# Reading a nanobody interface through its mutants

The target was a gamma-butyrobetaine hydroxylase-like N-terminal domain-containing protein from the Bacteroidota/Chlorobiota group.

Target sequence: MEPIEITKIDGDKLKITWLDGFVSVISLKDLRDNCPCASCQGEQVGFKKFEPLKLDVIKPGTYEIDSIEPVGNYAIQIIWKDGHDTGIYSFEYLRQVMEKFGTKI

Starting nanobody, numbered sequentially along the chain: QVQLVESGGGLVQAGGSLRLSCAASGFTVSKDSMAWFRRAPGKEREFVAYIYANGDRTEYTDSVKGRFTISRDHAKNTVSLQMNSLRPEDTAVYYCAKTSWGRIFLELYWGQGTRVTVSA

Predicted structure:
């Protein structure tokens, strides 16, 4: 099932309408925090998590979208204004994120 | 500017057929995903048929699968919905729709709709 409408609302949220009629709104923070790329999912080789690393890194633009690009007929790539562009959200994964972290309308 | 104009609606008896057409201007129908939606009296608009951008892959809502066929015509820049074996529950206003990617959004454009009435 795929998105048919994506709009930005309130300056900090996306509303996504799906072909089956499901509609949900997610904050850009929650969307970014669920980026599916390896670095965002916390896959670490040879490192332990440290509290200080979490304190260091919110760049300007981390929760601001620069663009959204379709990837074939199955995914979107979200390009963030902090330069992060490695997140490919399959429509299946995006739907799961929207169901879990979004607010149904 | 994007415009979608539906035609081909009318009154038909159950078991009959109609072919709806959607004339598009301001874009090329093959480059965007196109859809038909319908709104029955007192109900919300619902998905009917979908044809993917840049190909012939299609999807249908279960209630019309095997009876309705979505297609596009490059030469006429139209999308059509062939509706066979019509039932009274297919009575609705039928809307042509397209998706369009902008920089940070995906927009859905609608036509004005064409009325289909299926009598028992």
């Amino acid at each position: 099932m795929e998105p048919i409408e994506i709009t930005k609302i309130d300056g900090d949220k996306l509303k996504i309408t799906w072909l089956d009629g499901f509609v949900s709104v997610i904050s850009l923070k929650d969307l970014r925090d669920n980026c599916p790329c390896a670095s965002c999912q916390g896959e670490q080789v040879g490192f332990k998590k440290f509290e200080p690393l979490k304190l260091d890194v919110i760049k300007p633009g981390t929760y601001e979208i620069d663009s959204i690009e379709p990837v074939g007929n199955y995914a979107i790539q979200i390009i963030w204004k902090d330069g992060h562009d490695t997140g490919i959200y399959s429509f299946e994964y995006l739907r799961q994120v929207m169901e879990k972290f979004g607010t149904k309308i | 500017q994007v415009q979608l104009v539906e035609s081909g609606g009318g009154l038909v008896q159950a078991g009959g057929s109609l072919r709806l057409s959607c004339a598009a201007s301001g874009f090329t129908v093959s480059k965007d995903s196109m859809a038909w939606f319908r709104r029955a009296p007192g109900k919300e608009r619902e998905f009917v048929a979908y044809i993917y951008a840049n190909g012939d892959r299609t999807e249908y809502t279960d209630s019309v699968k095997g009876r309705f066929t979505i297609s596009r015509d490059h030469a006429k820049n139209t999308v059509s919905l062939q509706m066979n074996s019509l039932r009274p529950e297919d009575t609705a206003v039928y809307y042509c729709a397209k998706t369009s990617w902008g920089r940070i959004f995906l927009e859905l454009y609608w036509g004005q709709g064409t009325r289909v009435t299926v009598s028992a």

Every structure and effect described here was predicted by computer rather than measured.

## CDR3, CDR2 and the target's N-terminal stretch

The first mutant carried L106->I in CDR3, and it was expected to be a far weaker binder than the starting design. The leucine had nestled against target P3, I4, E5 and I6, with a backbone-to-backbone hydrogen bond to I6. With isoleucine, no reliable binding arrangement emerged. Isoleucine branches closer to the main chain, which may have spoiled a snug fit.

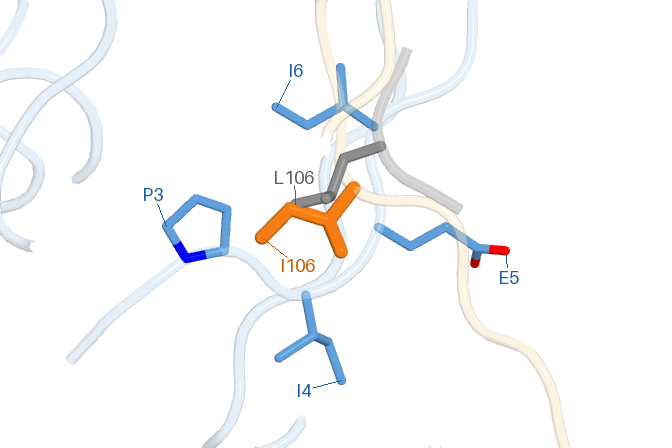
L106->I overlaid on the earlier design's pose, with the old side chain in gray, the new one in orange and target P3, I4, E5 and I6 in blue. Throughout, dashed lines are the polar contacts of just the one model drawn; the discussion ignores those that don't recur across predictions.

Three CDR2 edits, Y50->H, Y52->M and A53->D, were together computed to be highly unfavorable. Binder Y50 had hydrogen-bonded to target E2 and leaned on L19, while binder Y52 lay against target E2 and N73, and A53 just grazed N73. The mutant could not be placed with confidence. Losing both tyrosines or adding an acid near target E2 could have been responsible, and the starting design stayed.

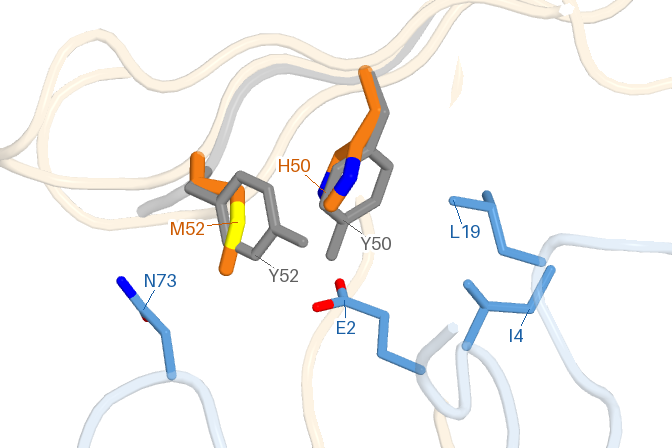
Y50->H and Y52->M overlaid on the earlier design's pose, beside target E2, I4, L19 and N73.

With I104->L and E107->K in CDR3, the modelled interface improved. Leucine kept the isoleucine's contacts with target I65 and S67 and added D66. The lysine brushed target I4 and E5, where glutamate had only brushed I4. A better fit at 104 or a more suitable charge near the acidic E5 may have helped. Both edits were carried forward in the best design so far.

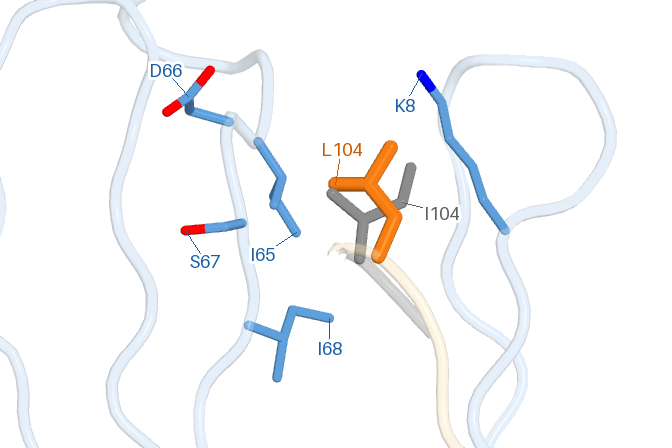
I104->L with target K8, I65, D66, S67 and I68.

L106->I was tried again on this new background, where it was computed to be strongly unfavorable and was dropped. Leucine had still spanned target P3 through I6, and isoleucine again left the binding position uncertain. Since the two side chains are equal in size and similarly hydrophobic, shape seemed to matter here.

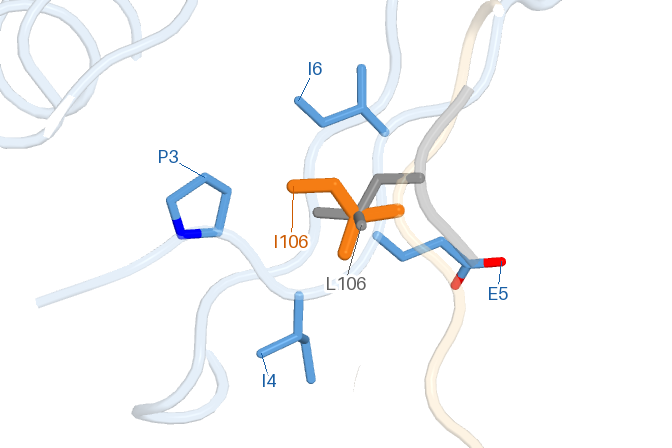
L106->I with target P3, I4, E5 and I6.

The single CDR2 edit Y50->D made the modelled interface deteriorate sharply, so tyrosine stayed. Its ring had covered target E2 and L19, and it had hydrogen-bonded to E2. The mutant gave no dependable complex, plausibly because aspartate offers little surface to a leucine and repels a glutamate.

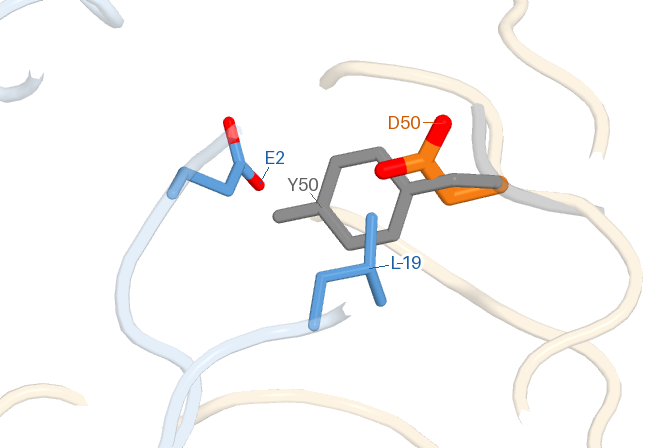
Y50->D overlaid on the earlier design's pose, beside target E2 and L19.

## The interface rim and the middle of CDR3

A mutant combining K31->T in CDR1, E59->L in CDR2 and F105->Y in CDR3 was expected to be a stronger binder, and it became the best design so far. Position 31 had no lasting contact either way. L59 skimmed target E2 and L19, where glutamate had skimmed L19, and either ring at 105 only grazed target I6. Elsewhere, binder A53 gained a backbone hydrogen bond to target N73, and binder Y50 lost its bond to E2. Removing an acid near E2 may have helped, but the contacts offered no clear explanation.

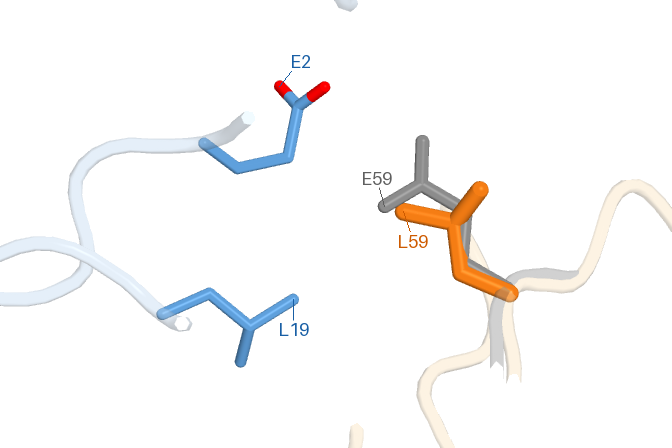
E59->L with target E2 and L19.

Next came L106->F in CDR3, which was computed to be very unfavorable and was not kept. Leucine's fit along target P3 through I6 gave way to a complex too uncertain to interpret. A bulkier ring had fared as poorly as a differently branched chain, suggesting that hydrophobicity alone was not enough.

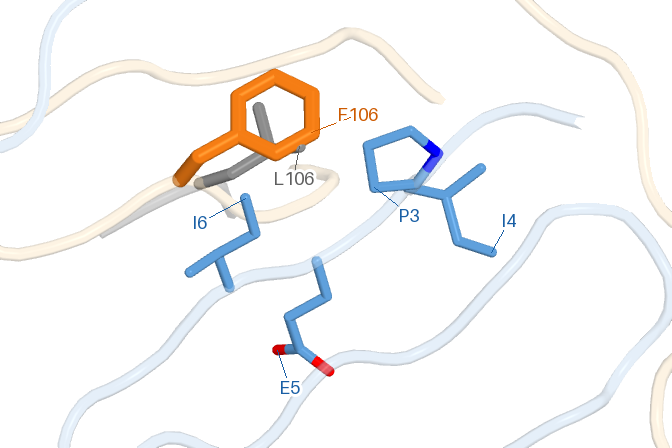
L106->F with target P3, I4, E5 and I6.

The modelled interface improved with L104->N, a single CDR3 edit that joined the best design so far. Leucine had rested on target I65 and D66, whereas asparagine only lightly met target I6 and T7. Binder R103 lost its salt bridge and hydrogen bond to target D66, along with its contact with S67. Meanwhile, binder Y105 settled against target I6, T7 and L14. The small polar residue probably let the loop rearrange, seating the neighboring tyrosine well enough to outweigh those losses.

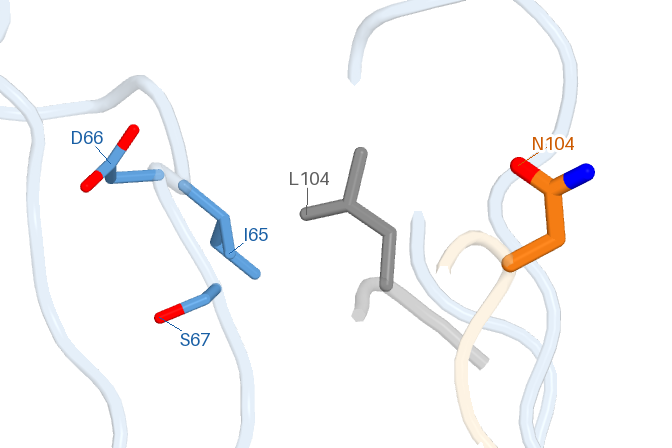
L104->N with target I65, D66 and S67.

Pairing T99->L with Y105->T in CDR3 gave a mutant expected to be a much weaker binder, and neither edit was retained. Binder T99 had sat against target I4, and Y105 had reached target I6, T7, L14, I65 and I68. No trustworthy placement was found for the mutant. Threonine seemed too short to cover that largely hydrophobic patch, although the two edits could not be judged separately.

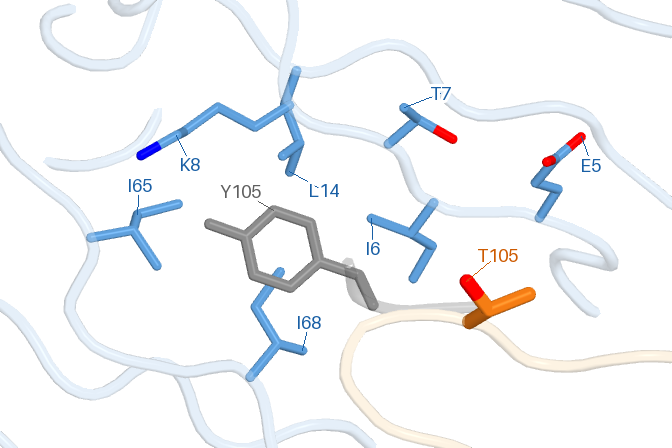
Y105->T with target E5, I6, T7, K8, L14, I65 and I68.

## Where CDR2 and CDR3 meet the target's loops

When A53->G in CDR2 accompanied N104->L and L108->P in CDR3, the modelled interface deteriorated greatly, and the set was discarded. Glycine lost the backbone hydrogen bond to target N73, and proline kept the contact with target E5 but not I4. L104 returned to target I65 and binder R103 to target D66, S67 and I68, while binder Y105 withdrew from target I6, T7 and L14. Any of the losses could have contributed, as could glycine's flexibility or proline's constraint on the backbone.

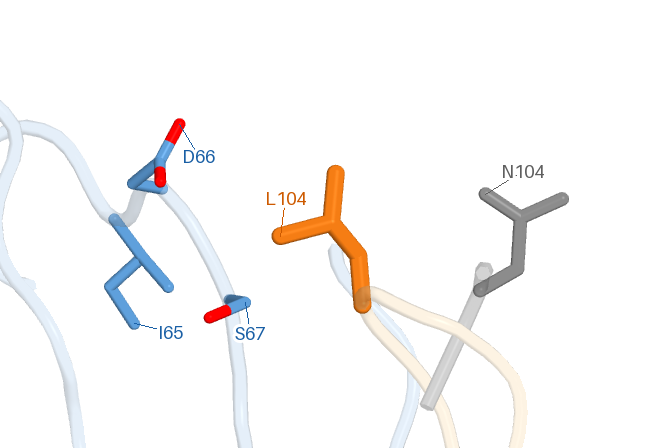
N104->L with target I65, D66 and S67.

L59->E in CDR2 and T99->R in CDR3 were computed to be roughly neutral together, leaving the best design so far unchanged. Arginine traded threonine's contact with target I4 for a salt bridge to E2 and a hydrogen bond to the P3 backbone. E59 sat more firmly on target L19. Binder S33 and Y50 gained hydrogen bonds to target E2, but binder Y52 lost its own, and framework F37 left target I4. The gains and losses apparently cancelled.

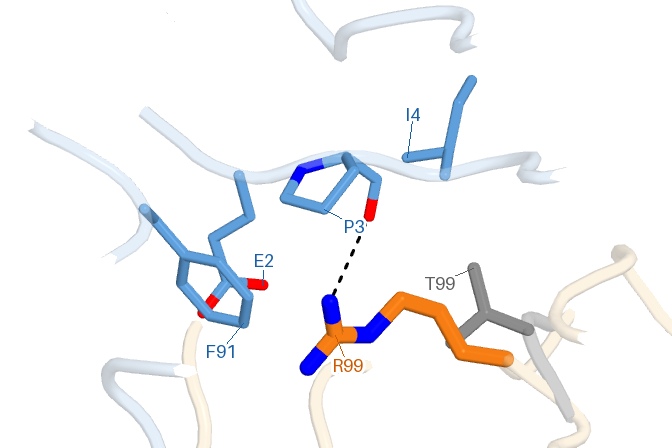
T99->R with target E2, P3, I4 and F91.

The CDR2 mutant with Y50->H and R57->L was expected to be a weaker binder and was set aside. Histidine still met target L19 but no longer reached E2 as tyrosine had. Neither residue at 57 held a steady contact. That made the smaller ring at 50 the likelier cause, without excluding an indirect effect from removing arginine's charge.

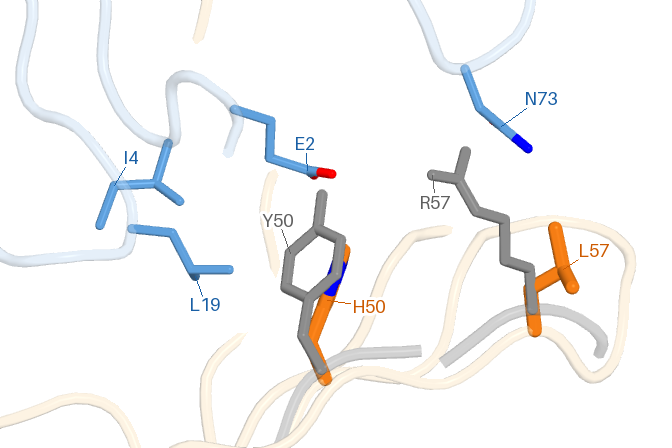
Y50->H and R57->L with target E2, I4, L19 and N73.

Combining G55->S in CDR2 with T99->L and N104->L in CDR3 left the modelled interface about as good as before, and the edits were not adopted. Serine added a glancing contact with target N73, and L99 lay on target I4 as threonine had. With L104 back on target I65, binder R103 regained target D66 and S67, while binder Y105 lost target I6 and T7 and binder W101 lost target I68. CDR3 seemed to have two competing arrangements. Because T99->L and N104->L were tolerated here, their earlier partner edits looked more responsible for those large declines.

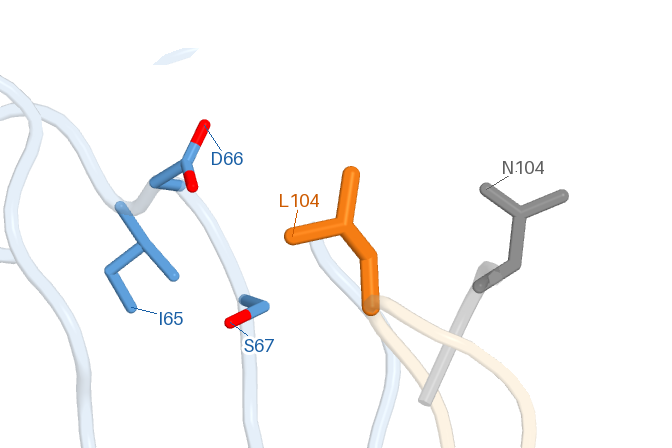
N104->L beside target I65, D66 and S67.

Two lysines in CDR2, Y52->K and L59->K, were computed to be unfavorable and were left behind. K52 kept tyrosine's contacts with target E2 and N73 and replaced its hydrogen bond to E2 with a salt bridge. K59 brushed target M1 as well as E2 and L19, and binder Y50 regained a hydrogen bond to E2. These contacts did not explain the decline, though drawing flexible, charged side chains out of water can cost more than a salt bridge returns.

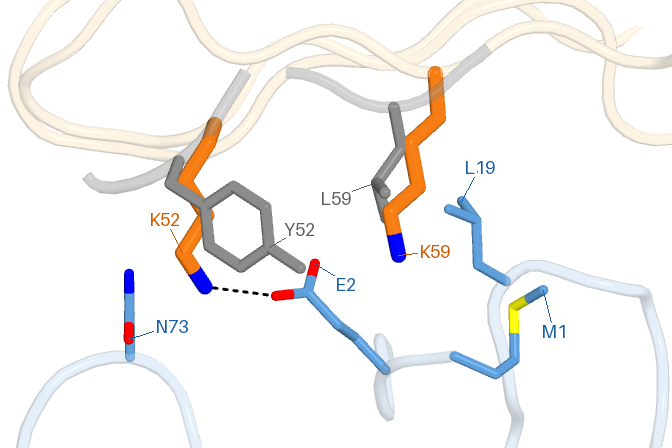
Y52->K and L59->K with target M1, E2, L19 and N73.

## The aromatic side chains and the target's strands

With R57->L in CDR2 and W101->M in CDR3, the modelled interface deteriorated severely, so neither edit stayed. Tryptophan had bridged target I6, I68, P70 and I76, and methionine reached all but I6. Binder T99 also lost target I4, and binder Y105 lost target T7. Position 57 remained out of steady contact, so the likelier explanation was that the broad, rigid tryptophan ring had both filled this hydrophobic site and braced the loop.

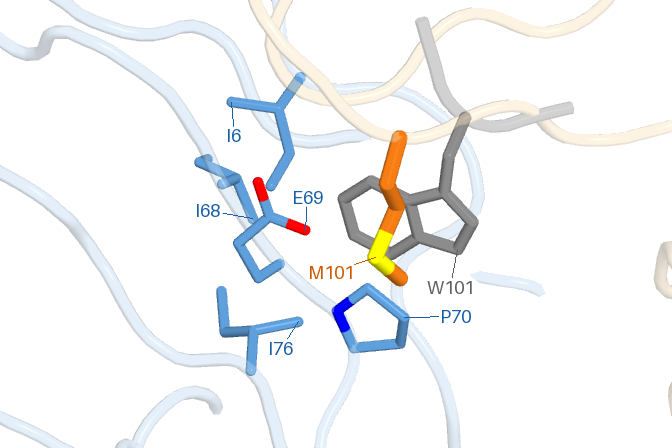
W101->M with target I6, I68, E69, P70 and I76.

Y50->H and Y52->S in CDR2, with Y105->M in CDR3, produced a mutant expected to be a far weaker binder than the best design so far. The CDR2 tyrosines had between them covered target E2, L19 and N73, and Y105 had covered the patch around target I6 and L14. Without them, the nanobody had no convincing position on the target. Lost aromatic surface was a plausible cause, but no single edit could be blamed.

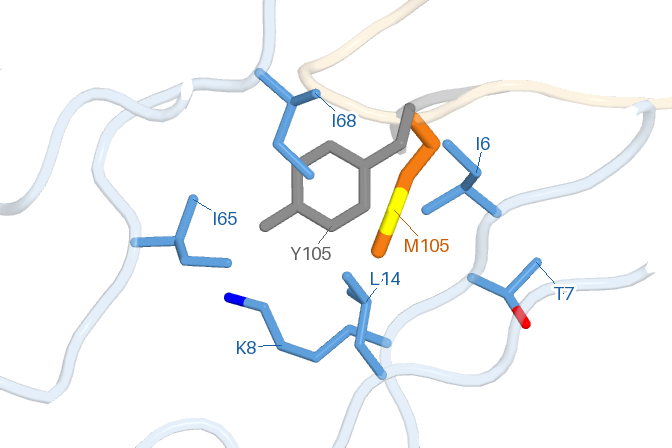
Y105->M with target I6, T7, K8, L14, I65 and I68.

The combination of G55->T and L59->E in CDR2 with Y105->T in CDR3 was computed to be unfavorable and was not carried forward. T55 newly grazed target N73, and E59 only skimmed target L19. At 105, tyrosine's broad footprint shrank to a faint touch on target I6. Binder R103 recovered its salt bridge and hydrogen bond to target D66, and binder Y50 its bond to target E2, which may have partly offset the missing ring.

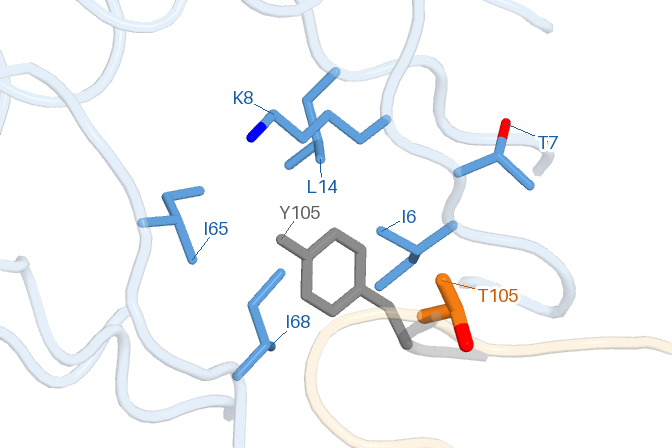
Y105->T with target I6, T7, K8, L14, I65 and I68.

## The whole interface

The best design overall carried K31->T, E59->L, I104->N (by way of leucine), F105->Y and E107->K. It was expected to be a much stronger binder than the starting nanobody, and its interface was predicted with confidence.

Final sequence: QVQLVESGGGLVQAGGSLRLSCAASGFTVSTDSMAWFRRAPGKEREFVAYIYANGDRTLYTDSVKGRFTISRDHAKNTVSLQMNSLRPEDTAVYYCAKTSWGRNYLKLYWGQGTRVTVSA

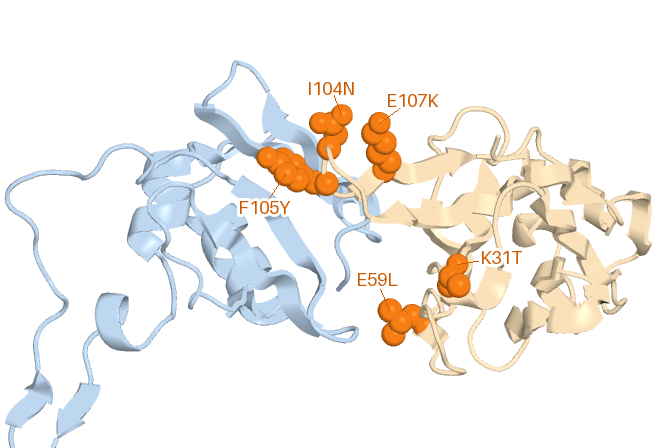
The whole final complex, with the target in pale blue, the binder in pale orange and the side chains that differ from the start as orange spheres.

The predictions favored a CDR3 that covered the target's hydrophobic strands with well-fitting side chains. The clearest preference was for leucine at binder position 106, lying along target P3 through I6 and pairing with the I6 backbone. Binder F37, T99 and L108 gathered around target I4. Large aromatics appeared to suit binder position 101, against target I6, I68, P70 and I76, and position 105, against target I6, T7, L14, I65 and I68, although both were only edited in combinations. Asparagine at 104 was preferred to leucine in the direct comparison, apparently because it let Y105 settle.

In CDR2, the predictions favored tyrosines at 50 and 52 around target E2, with binder A53's backbone hydrogen bond to target N73 and framework F47 against target L19. They disfavored aspartate at 50, isoleucine or phenylalanine at 106, and every combination that replaced Y50, Y52, W101 or Y105. Mutants that added a salt bridge to target E2 brought no net gain, so the modelled target seemed to reward closely fitted hydrophobic and aromatic surface more than extra charge pairs.